A lone tryptophan sits among leucines, lysines and arginines on the helical face of our target, a four helix bundle protein from Salmondvirus. The binder is an antibody Fv.

Target sequence: MNKLRTQAQARKLWLDFIAFKLELDRVKRPNAAITEMSDKICAMYRAISSEKYKTALKLGEEVLAVSIQYKARYEKDALQFLKLCNLAGEVVRGLKK

Starting design: VH: QVQLVQSGAEVKKPGSSVKVSCKASGGNFKRNDISWVRQAPGQGLEWMGGIFPYVKMENYAQKFQGRVTITADESTSTAYMELSSLRSEDTAVYYCARVYIRLGNYDGFDIWGQGTMVTVSS VL: DIQMTQSPSTLSASVGDRVTITCRASQSVYNYLAWYQQKPGKAPKLLIYKASNLQSGVPSRFSGSGSGTEFTLTISSLQPDDFATYYCQQDLVMQITFGGGTKVEIK

The two are predicted to dock like this:
Amino acid sequence: MNKLRTQAQARKLWLDFIAFKLELDRVKRPNAAITEMSDKICAMYRAISSEKYKTALKLGEEVLAVSIQYKARYEKDALQFLKLCNLAGEVVRGLKK
Amino acid sequence: QVQLVQSGAEVKKPGSSVKVSCKASGGNFKRNDISWVRQAPGQGLEWMGGIFPYVKMENYAQKFQGRVTITADESTSTAYMELSSLRSEDTAVYYCARVYIRLGNYDGFDIWGQGTMVTVSS
Amino acid sequence: DIQMTQSPSTLSASVGDRVTITCRASQSVYNYLAWYQQKPGKAPKLLIYKASNLQSGVPSRFSGSGSGTEFTLTISSLQPDDFATYYCQQDLVMQITFGGGTKVEIK
């Protein structure tokens, strides 16, 4: 596992996902799956920062599993969400190595 | 314009606790990731921990784990830091500082409180 | 924890000098490094974020460079207002750490 690359990707994922959720809340488009993903991404980033990589991997896999529940109504939300899911996949891939 | 205003100076006895407040005015409180940083007289900056109230996520420096509690009250836009089991070595100025969260950007601590002097003496 | 080591700890220079302050990380922090200026009795002030981005309102004589483990803060022509202590800080991980500081004294 490339520990430092995975940490940097998790930090970016955490910050960008929070910003995405904040924008959805601002425009009155909250979603339970997005909230669940946000909570798990925060926990995953904490686990990576504490070098608890087995815990982080489990949380990352849960993030990806929950991600299929979100159906964006607007194309811009769908495109941003796809970017975030791709980054989450990269973090999970990094945790498996 | 966003400001962080901290509670006033405190004098404490060893073994007691102190709770410092940090009130944010202006802006969207949810977008603030608030940290606490202390500075002993003549010494450097030391990060103690932080809280991101929007996601109810707090994190602590290992040195302070078990002694520091950081909380936030969104209704009053105020963050709090409580340090327990005070020792003379905890004499310092305690700052709150924020990072503003926006997509693709995390700019460092761009706004700081004025600092709160905590003196621990017998 | 990621240890941040600054050098020199103290630096004396004249107005007009080019000043360089070095920050070394114990492991790569990529470009997640910030620089702060602190004057006596005042809170720190953000100068540089993400290693090389100048914060709004900071004079252009300040610049940052580096990535990975080696970073520099440069003041191209030292001014009287630049007498201060400078700190680097990483935020790659949740355990944020600061360098020990570099005090710049006007000779």
């Amino acid at each position: 596992m490339n520990k430092l690359r995975t940490q940097a990707q998790a930090r970016k994922l955490w910050l960008d996902f929070i910003a995405f959720k904040l924008e959805l809340d601002r425009v009155k488009r909250p979603n339970a799956a997005i909230t669940e993903m946000s909570d798990k991404i925060c926990a995953m980033y904490r686990a990576i920062s504490s070098e608890k990589y087995k815990t982080a991997l489990k949380l990352g896999e849960e993030v990806l599993a929950v991600s299929i529940q979100y159906k964006a109504r607007y194309e811009k939300d769908a495109l941003q969400f796809l970017k975030l899911c791709n980054l989450a996949g990269e973090v999970v891939r990094g945790l498996k190595k | 314009q966003v400001q962080l205003v901290q509670s006033g100076a405190e004098v404490k006895k060893p073994g007691s606790s102190v709770k410092v407040s940090c009130k944010a005015s202006g802006g969207n409180f949810k977008r603030n990731d608030i940290s606490w940083v202390r500075q002993a007289p003549g010494q450097g900056l030391e990060w103690m921990g932080g809280i991101f109230p929007y996601v109810k996520m707090e994190n602590y420096a290992q040195k302070f784990q078990g002694r520091v509690t950081i909380t936030a009250d969104e209704s009053t836009s105020t963050a709090y830091m409580e340090l327990s089991s005070l020792r003379s070595e905890d004499t310092a100025v305690y700052y709150c500082a924020r990072v503003y969260i926006r997509l693709g950007n995390y700019d460092g601590f761009d706004i700081w409180g004025q600092g709160t002097m905590v003196t621990v003496s017998s | 924890d990621i240890q941040m080591t600054q050098s020199p700890s103290t630096l004396s220079a004249s107005v007009g000098d080019r000043v360089t302050i070095t920050c070394r990380a114990s492991q790569s922090v990529y470009n997640y490094l910030a620089w702060y200026q602190q004057k006596p009795g005042k809170a720190p002030k953000l100068l540089i974020y993400k290693a090389s981005n100048l914060q709004s309102g900071v004079p252009s004589r300040f610049s940052g460079s580096g990535s990975g483990t080696e970073f520099t803060l440069t003041i191209s022509s030292l001014q009287p207002d630049d007498f201060a202590t400078y700190y680097c800080q990483q935020d790659l991980v949740m355990q944020i750490t600061f360098g020990g500081g570099t005090k710049v004294e006007i000779k």

The structures and binding effects here are model predictions, and experiments might show otherwise. HC and LC mark the antibody's heavy and light chains, each numbered sequentially, and residues without a chain label belong to the target. Each variant is made from the working design, the best so far, and compared with it.

## Variant 1

Q: Does LC L92Q improve predicted binding over the working design?

A: No, it declines. In CDR-L3, LC L92 rests against A8 and makes a backbone hydrogen bond with Y45. With glutamine, the model cannot place the antibody reliably. A polar amide is probably a poor partner for alanine's methyl group.

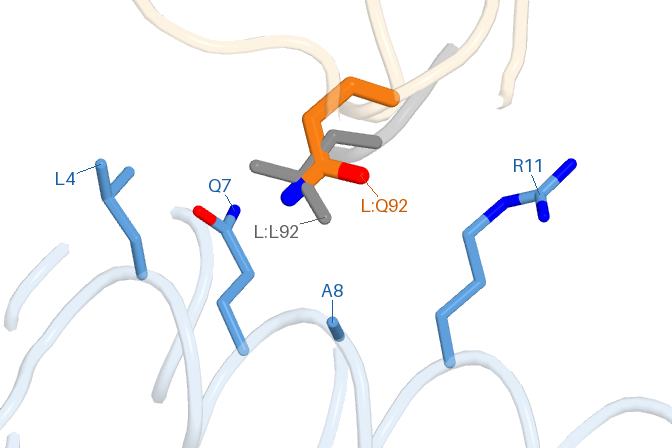
LC L92Q beside target L4, Q7, A8 and R11, with the old side chain gray, the new one orange and the target's residues blue. Here and below, any dashes link polar atoms that lie close in one sampled model; the description keeps to bonds found in a majority of the models.

## Variant 2

Q: Does HC F52D compromise recognition of the target?

A: Yes, predicted recognition suffers badly. The CDR-H2 phenylalanine lies against W14, that lone tryptophan, and I18. Aspartate yields no trustworthy pose, plausibly because it brings a small, charged group to a greasy patch.

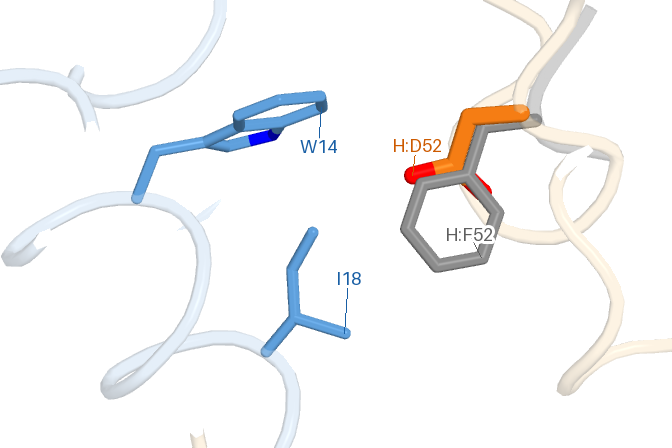
HC F52D with target W14 and I18.

## Variant 3

Q: For binding, is HC Y54R an upgrade or a downgrade?

A: A large predicted downgrade. HC Y54, also in CDR-H2, touches I18, K21 and L22 and hydrogen bonds to K21 and D25. Arginine could in principle pair with D25, but the pose becomes uncertain. Losing the ring and adding positive charge near K21 may both hurt.

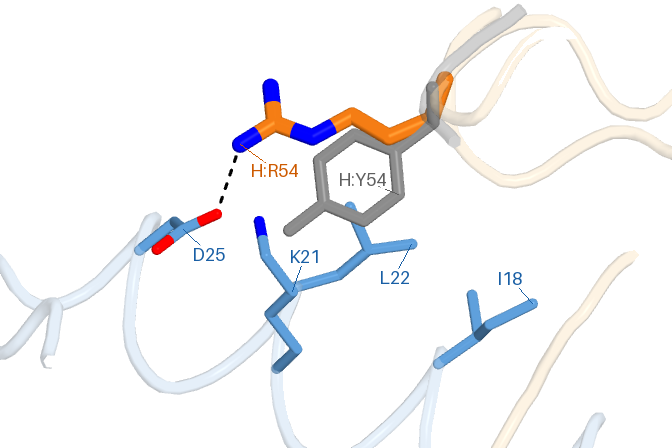
HC Y54R with target I18, K21, L22 and D25.

## Variant 4

Q: Compared with the working design, does LC L92E bind better?

A: No, modelled binding falls. Where leucine meets A8 and Y45, glutamate leaves the placement unresolved. Like glutamine, it seems too polar for this spot, even with R11 nearby.

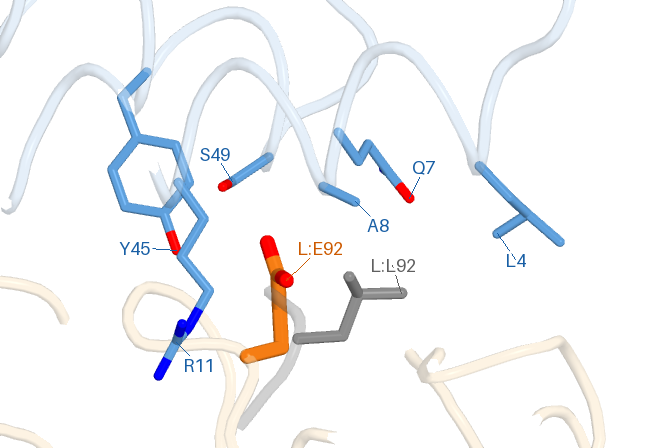
LC L92E, laid onto the earlier pose, with target L4, Q7, A8, R11, Y45 and S49.

## Variant 5

Q: Does the pair HC R31S/LC Y30D weaken recognition?

A: No, predicted recognition improves greatly, and both substitutions enter the working design. In CDR-H1, the arginine leans on L22, which serine only grazes. In CDR-L1, the tyrosine touches L4, R5 and A8 and hydrogen bonds to the R5 backbone, while aspartate holds no lasting contact.

Elsewhere, HC M57 reaches Y45, HC I101 reaches A19 and HC L103 reaches F20, though some LC contacts with R11, Y45 and R46 go. Both substitutions make the antibody more negative, which may suit this basic target, but we cannot credit either alone.

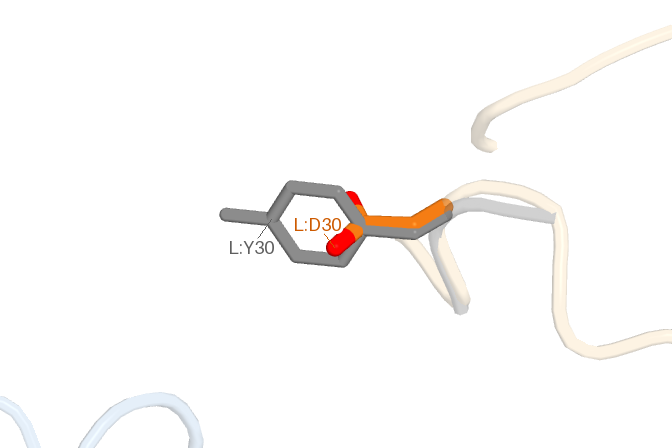
LC Y30D, with the old binder laid onto the new pose and no target residue close enough to draw.

## Variant 6

Q: Is LC V93E a step up or down for binding?

A: A long step down, by prediction. The CDR-L3 valine nestles against L4, Q7 and A8, whereas glutamate just brushes Q7 and Y45. The antibody shifts, recovering those LC contacts but losing HC contacts with F20, C42 and Y45. Negative charge apparently does not help where it replaces nonpolar packing.

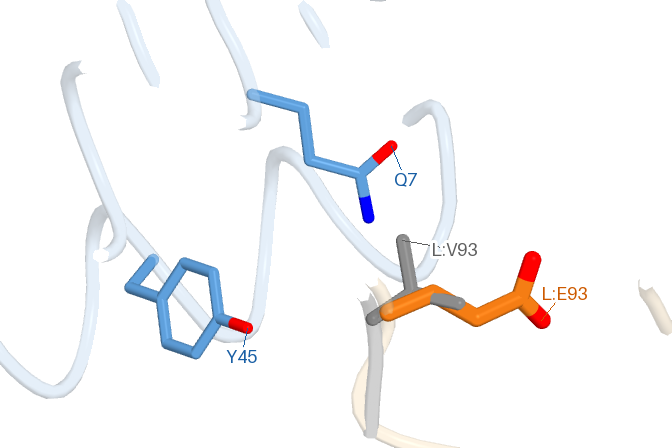
LC V93E with target Q7 and Y45, the old binder laid onto the new pose.

## Variant 7

Q: Does HC I101F/LC V93E improve binding?

A: No, predicted binding drops sharply. HC I101 in CDR-H3 contacts A19 and L22, and LC V93 contacts L4, Q7 and A8, but the variant has no dependable pose. Since LC V93E is damaging alone, we cannot judge the phenylalanine.

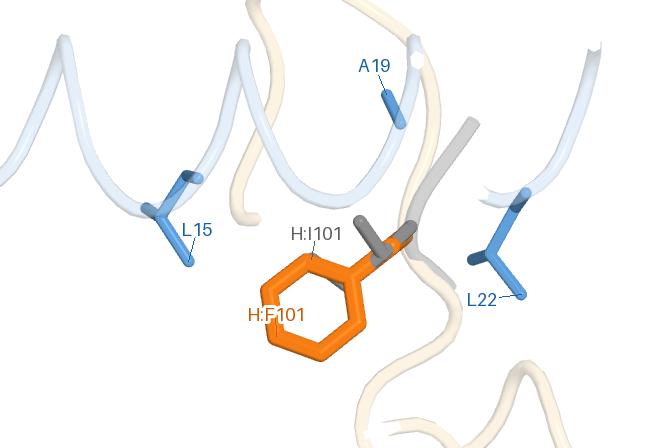
HC I101F with target L15, A19 and L22.

## Variant 8

Q: Does HC S31Q/Y54R compromise recognition?

A: Yes, severely, in the model. The serine only skims L22, while the tyrosine engages I18, K21, L22 and D25. With both replaced, the placement is uncertain. HC Y54R may be explanation enough, given variant 3, and the glutamine's effect is unknown.

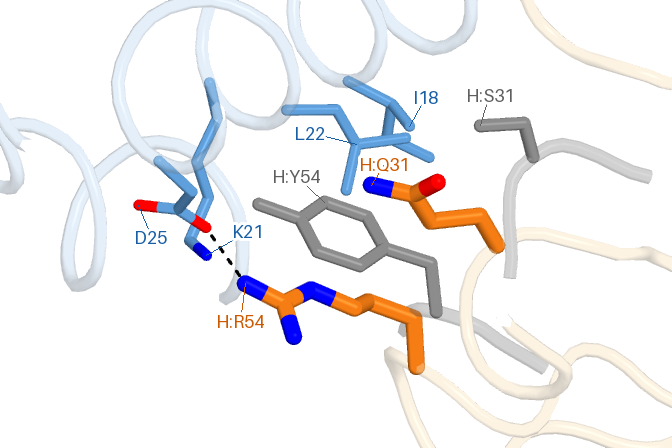
HC S31Q/Y54R with target I18, K21, L22 and D25.

## Variant 9

Q: Is HC F52W an upgrade or a downgrade?

A: A predicted downgrade. Tryptophan keeps phenylalanine's contacts with W14 and I18 and adds L15. HC E58 gains a salt bridge with R46, and HC I101 trades A19 for L15. The contacts do not readily explain the decline, though the larger ring may crowd its neighbors.

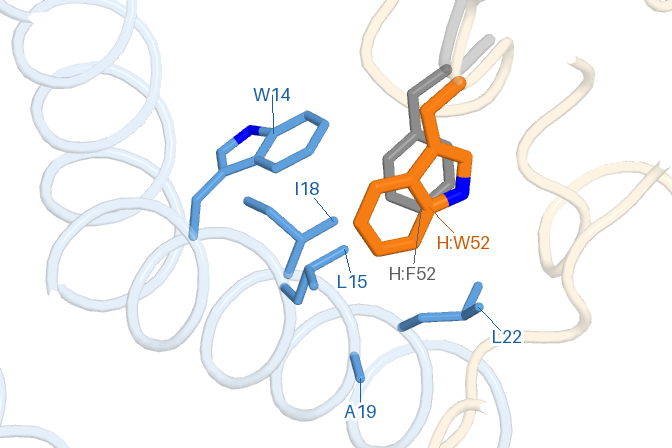
HC F52W with target W14, L15, I18, A19 and L22.

## Variant 10

Q: Does HC Y106R bind better than the working design?

A: Yes, computed binding improves, and we carry the substitution forward. The CDR-H3 tyrosine touches L15 and hydrogen bonds to D16, while arginine lies along W14 and L15. The pose shifts, with LC Q27 hydrogen bonding to K3 and Q7 and HC N59 meeting R46, as contacts with A19 lapse. Arginine's long, partly nonpolar side chain may allow a better overall fit.

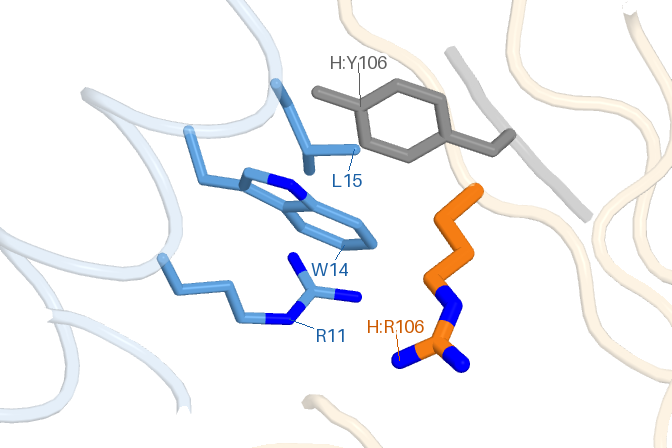
HC Y106R with target R11, W14 and L15, the old binder laid onto the new pose.

## Variant 11

Q: Does HC R106V impair recognition?

A: Yes, the predicted loss is large. Valine gives up arginine's hold on W14 and L15 and finds no stable partner. The antibody moves, regaining A19 and F20 but losing the LC Q27 bond to K3. Tyrosine and arginine both reach L15, so valine is probably too short.

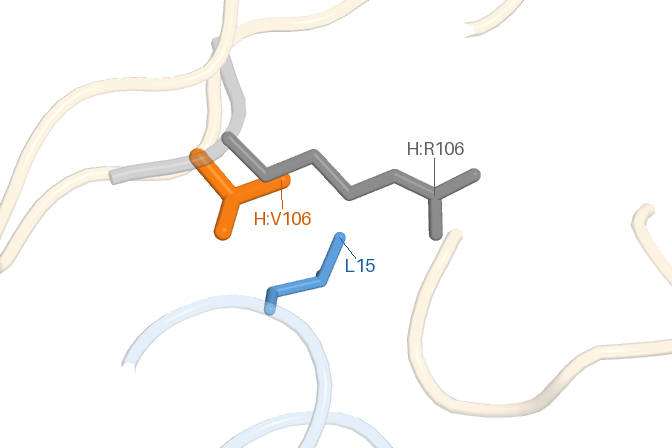
HC R106V with target L15, the old binder laid onto the new pose.

## Variant 12

Q: Does LC L92Y move binding up or down?

A: Far down, the model predicts. Leucine now fits against L4, Q7 and A8, with its backbone bond to Y45, and tyrosine retains only A8. The pose shifts, and HC E58 swaps its backbone bond with R46 for a salt bridge. The ring is likely too bulky here.

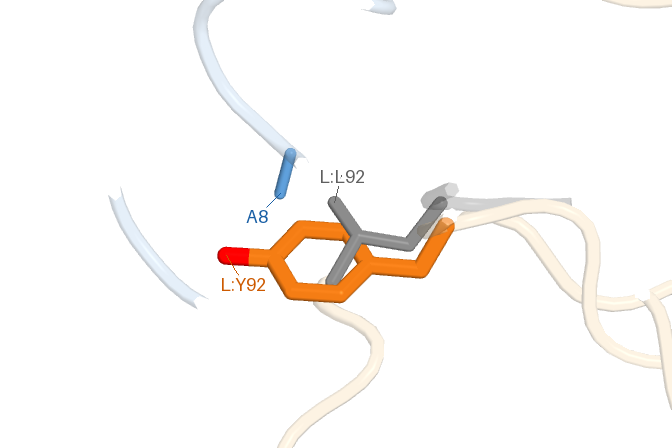
LC L92Y with target A8, the old binder laid onto the new pose.

## Variant 13

Q: Is binding improved by HC Y54W?

A: No, it is expected to decline. Tryptophan keeps L22 but loses tyrosine's contact with I18 and K21 and its hydrogen bonds to K21, L22 and D25. An aromatic ring alone seems insufficient.

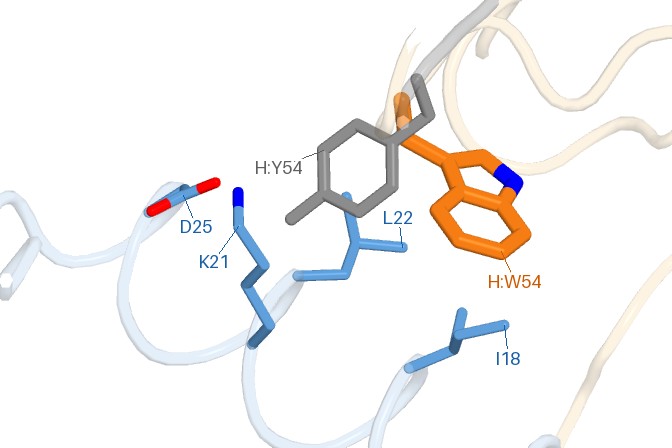
HC Y54W with target I18, K21, L22 and D25.

## Variant 14

Q: Does HC Y54L compromise recognition?

A: Yes, modelled recognition weakens. Leucine preserves the packing against I18, K21 and L22 but none of the hydrogen bonds, and a new salt bridge from HC K30 to D25 does not compensate. Together, the substitutions here suggest that both tyrosine's shape and its hydroxyl matter.

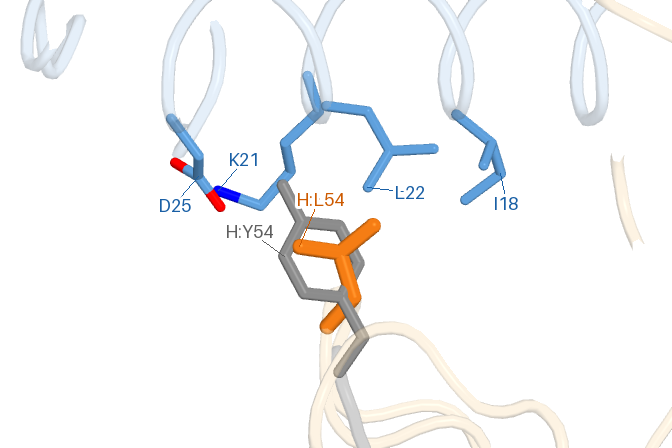
HC Y54L with target I18, K21, L22 and D25.

## Variant 15

Q: For binding, is LC Y32L an upgrade or a downgrade?

A: Neither; it is a predicted sideways move, and we keep the tyrosine. That CDR-L1 ring lies against R11, while leucine makes no persistent contact. As the pose shifts, HC I101 picks up A19 and L22 and HC M57 picks up Y45, perhaps offsetting the losses.

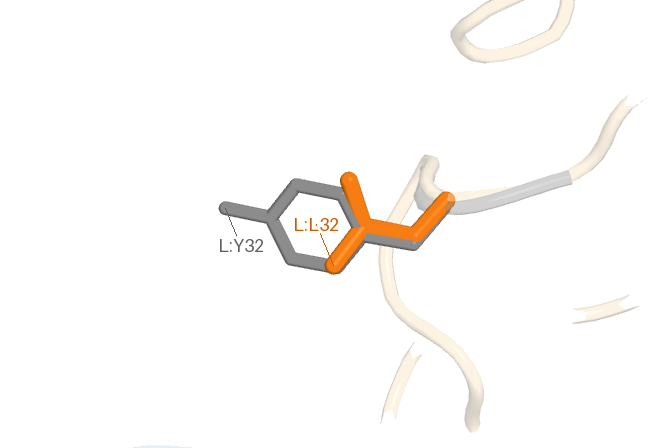
LC Y32L, with the old binder laid onto the new pose and no target residue close enough to draw.

## Variant 16

Q: Does LC L92I improve on the working design?

A: No, predicted binding falls steeply. Isoleucine keeps A8 but loses L4, Q7 and the backbone bond to Y45. It matches leucine in size and greasiness but branches closer to the backbone, so this position appears to select for shape too.

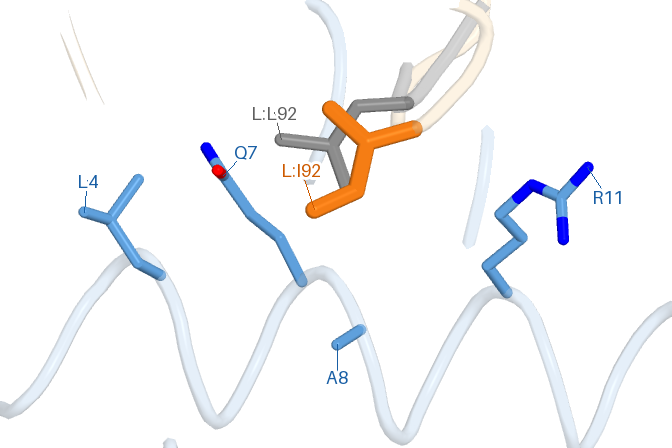
LC L92I with target L4, Q7, A8 and R11.

## Variant 17

Q: Does HC Y100D harm recognition?

A: No, predicted recognition improves, and the substitution joins the working design. Neither residue at this CDR-H3 position steadily touches the target. Next door, however, HC I101 gains I18, A19 and L22, while HC R106 leaves W14 and HC N59 leaves R46. The benefit is probably indirect, through loop shape or overall charge.

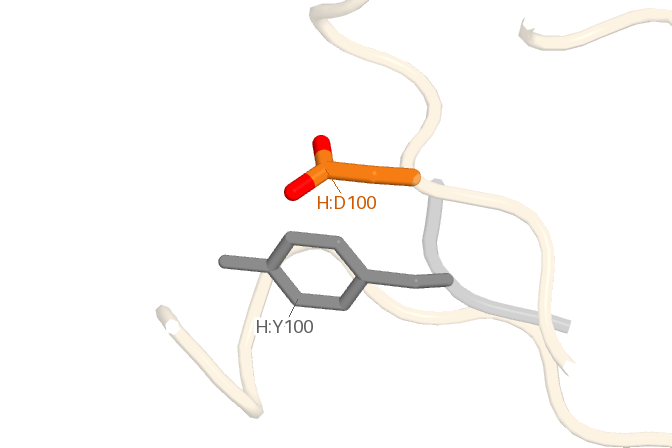
HC Y100D, with no target residue close enough to draw.

## Variant 18

Q: Is LC Y32E an upgrade or a downgrade?

A: A downgrade, as modelled. Tyrosine now contacts A8 and R11, and glutamate holds neither. The pose shifts, HC D107 loses its salt bridge with R11, and HC Y54 loses packing against K21. Since leucine is tolerated in an earlier design, the added charge may matter more than the missing ring.

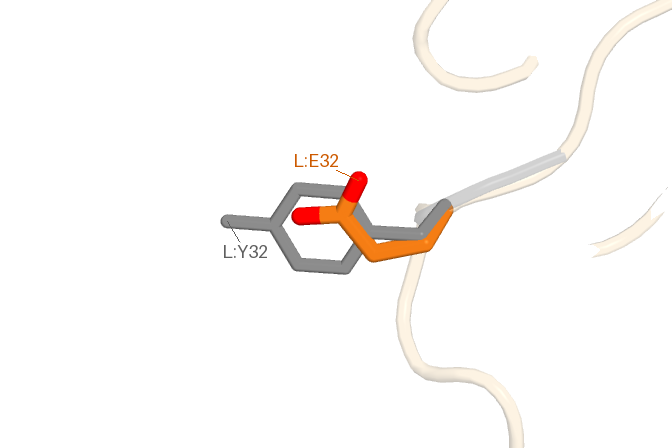
LC Y32E, with the old binder laid onto the new pose and no target residue close enough to draw.

## What this target wants

The best design is variant 17, carrying HC R31S/Y100D/Y106R and LC Y30D. It is predicted to bind far better than the start, and its interface is modelled with confidence.

Final design: VH: QVQLVQSGAEVKKPGSSVKVSCKASGGNFKSNDISWVRQAPGQGLEWMGGIFPYVKMENYAQKFQGRVTITADESTSTAYMELSSLRSEDTAVYYCARVDIRLGNRDGFDIWGQGTMVTVSS VL: DIQMTQSPSTLSASVGDRVTITCRASQSVDNYLAWYQQKPGKAPKLLIYKASNLQSGVPSRFSGSGSGTEFTLTISSLQPDDFATYYCQQDLVMQITFGGGTKVEIK

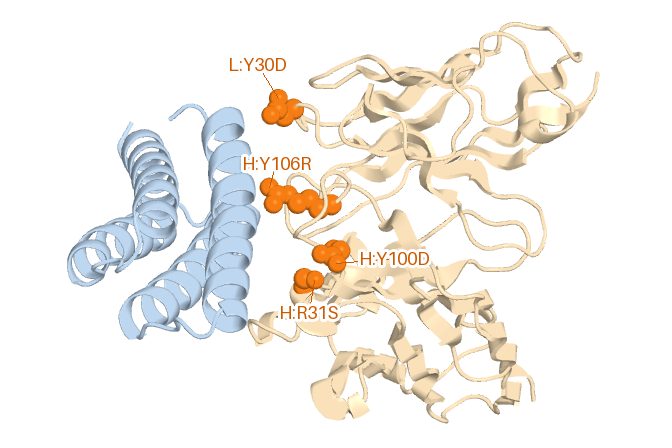
The whole final complex, with the target pale blue, the binder pale orange and side chains that differ from the start as orange spheres.

The predictions favor nonpolar cover for the strip from W14 to L22: phenylalanine at HC 52, supported by HC V55, HC M57 and HC I101. At the strip's edge they favor tyrosine at HC 54, which both packs and hydrogen bonds to K21 and D25. HC 106 seems to need reach, and arginine does best, finally touching L15 and forming a salt bridge with D16 despite nearby K12.

In CDR-L3, the model prefers leucine at LC 92, against Q7 and A8, and valine over glutamate at LC 93. LC D91 and HC D107 pair with R11, while LC M94 covers Y45, R46 and S49, though none of these is varied.

Acidic residues appear welcome at the margins, as at HC 100 and possibly LC 30. The predictions argue against them at HC 52 and LC 32, 92 and 93, and against larger rings or different branching where a side chain already fits.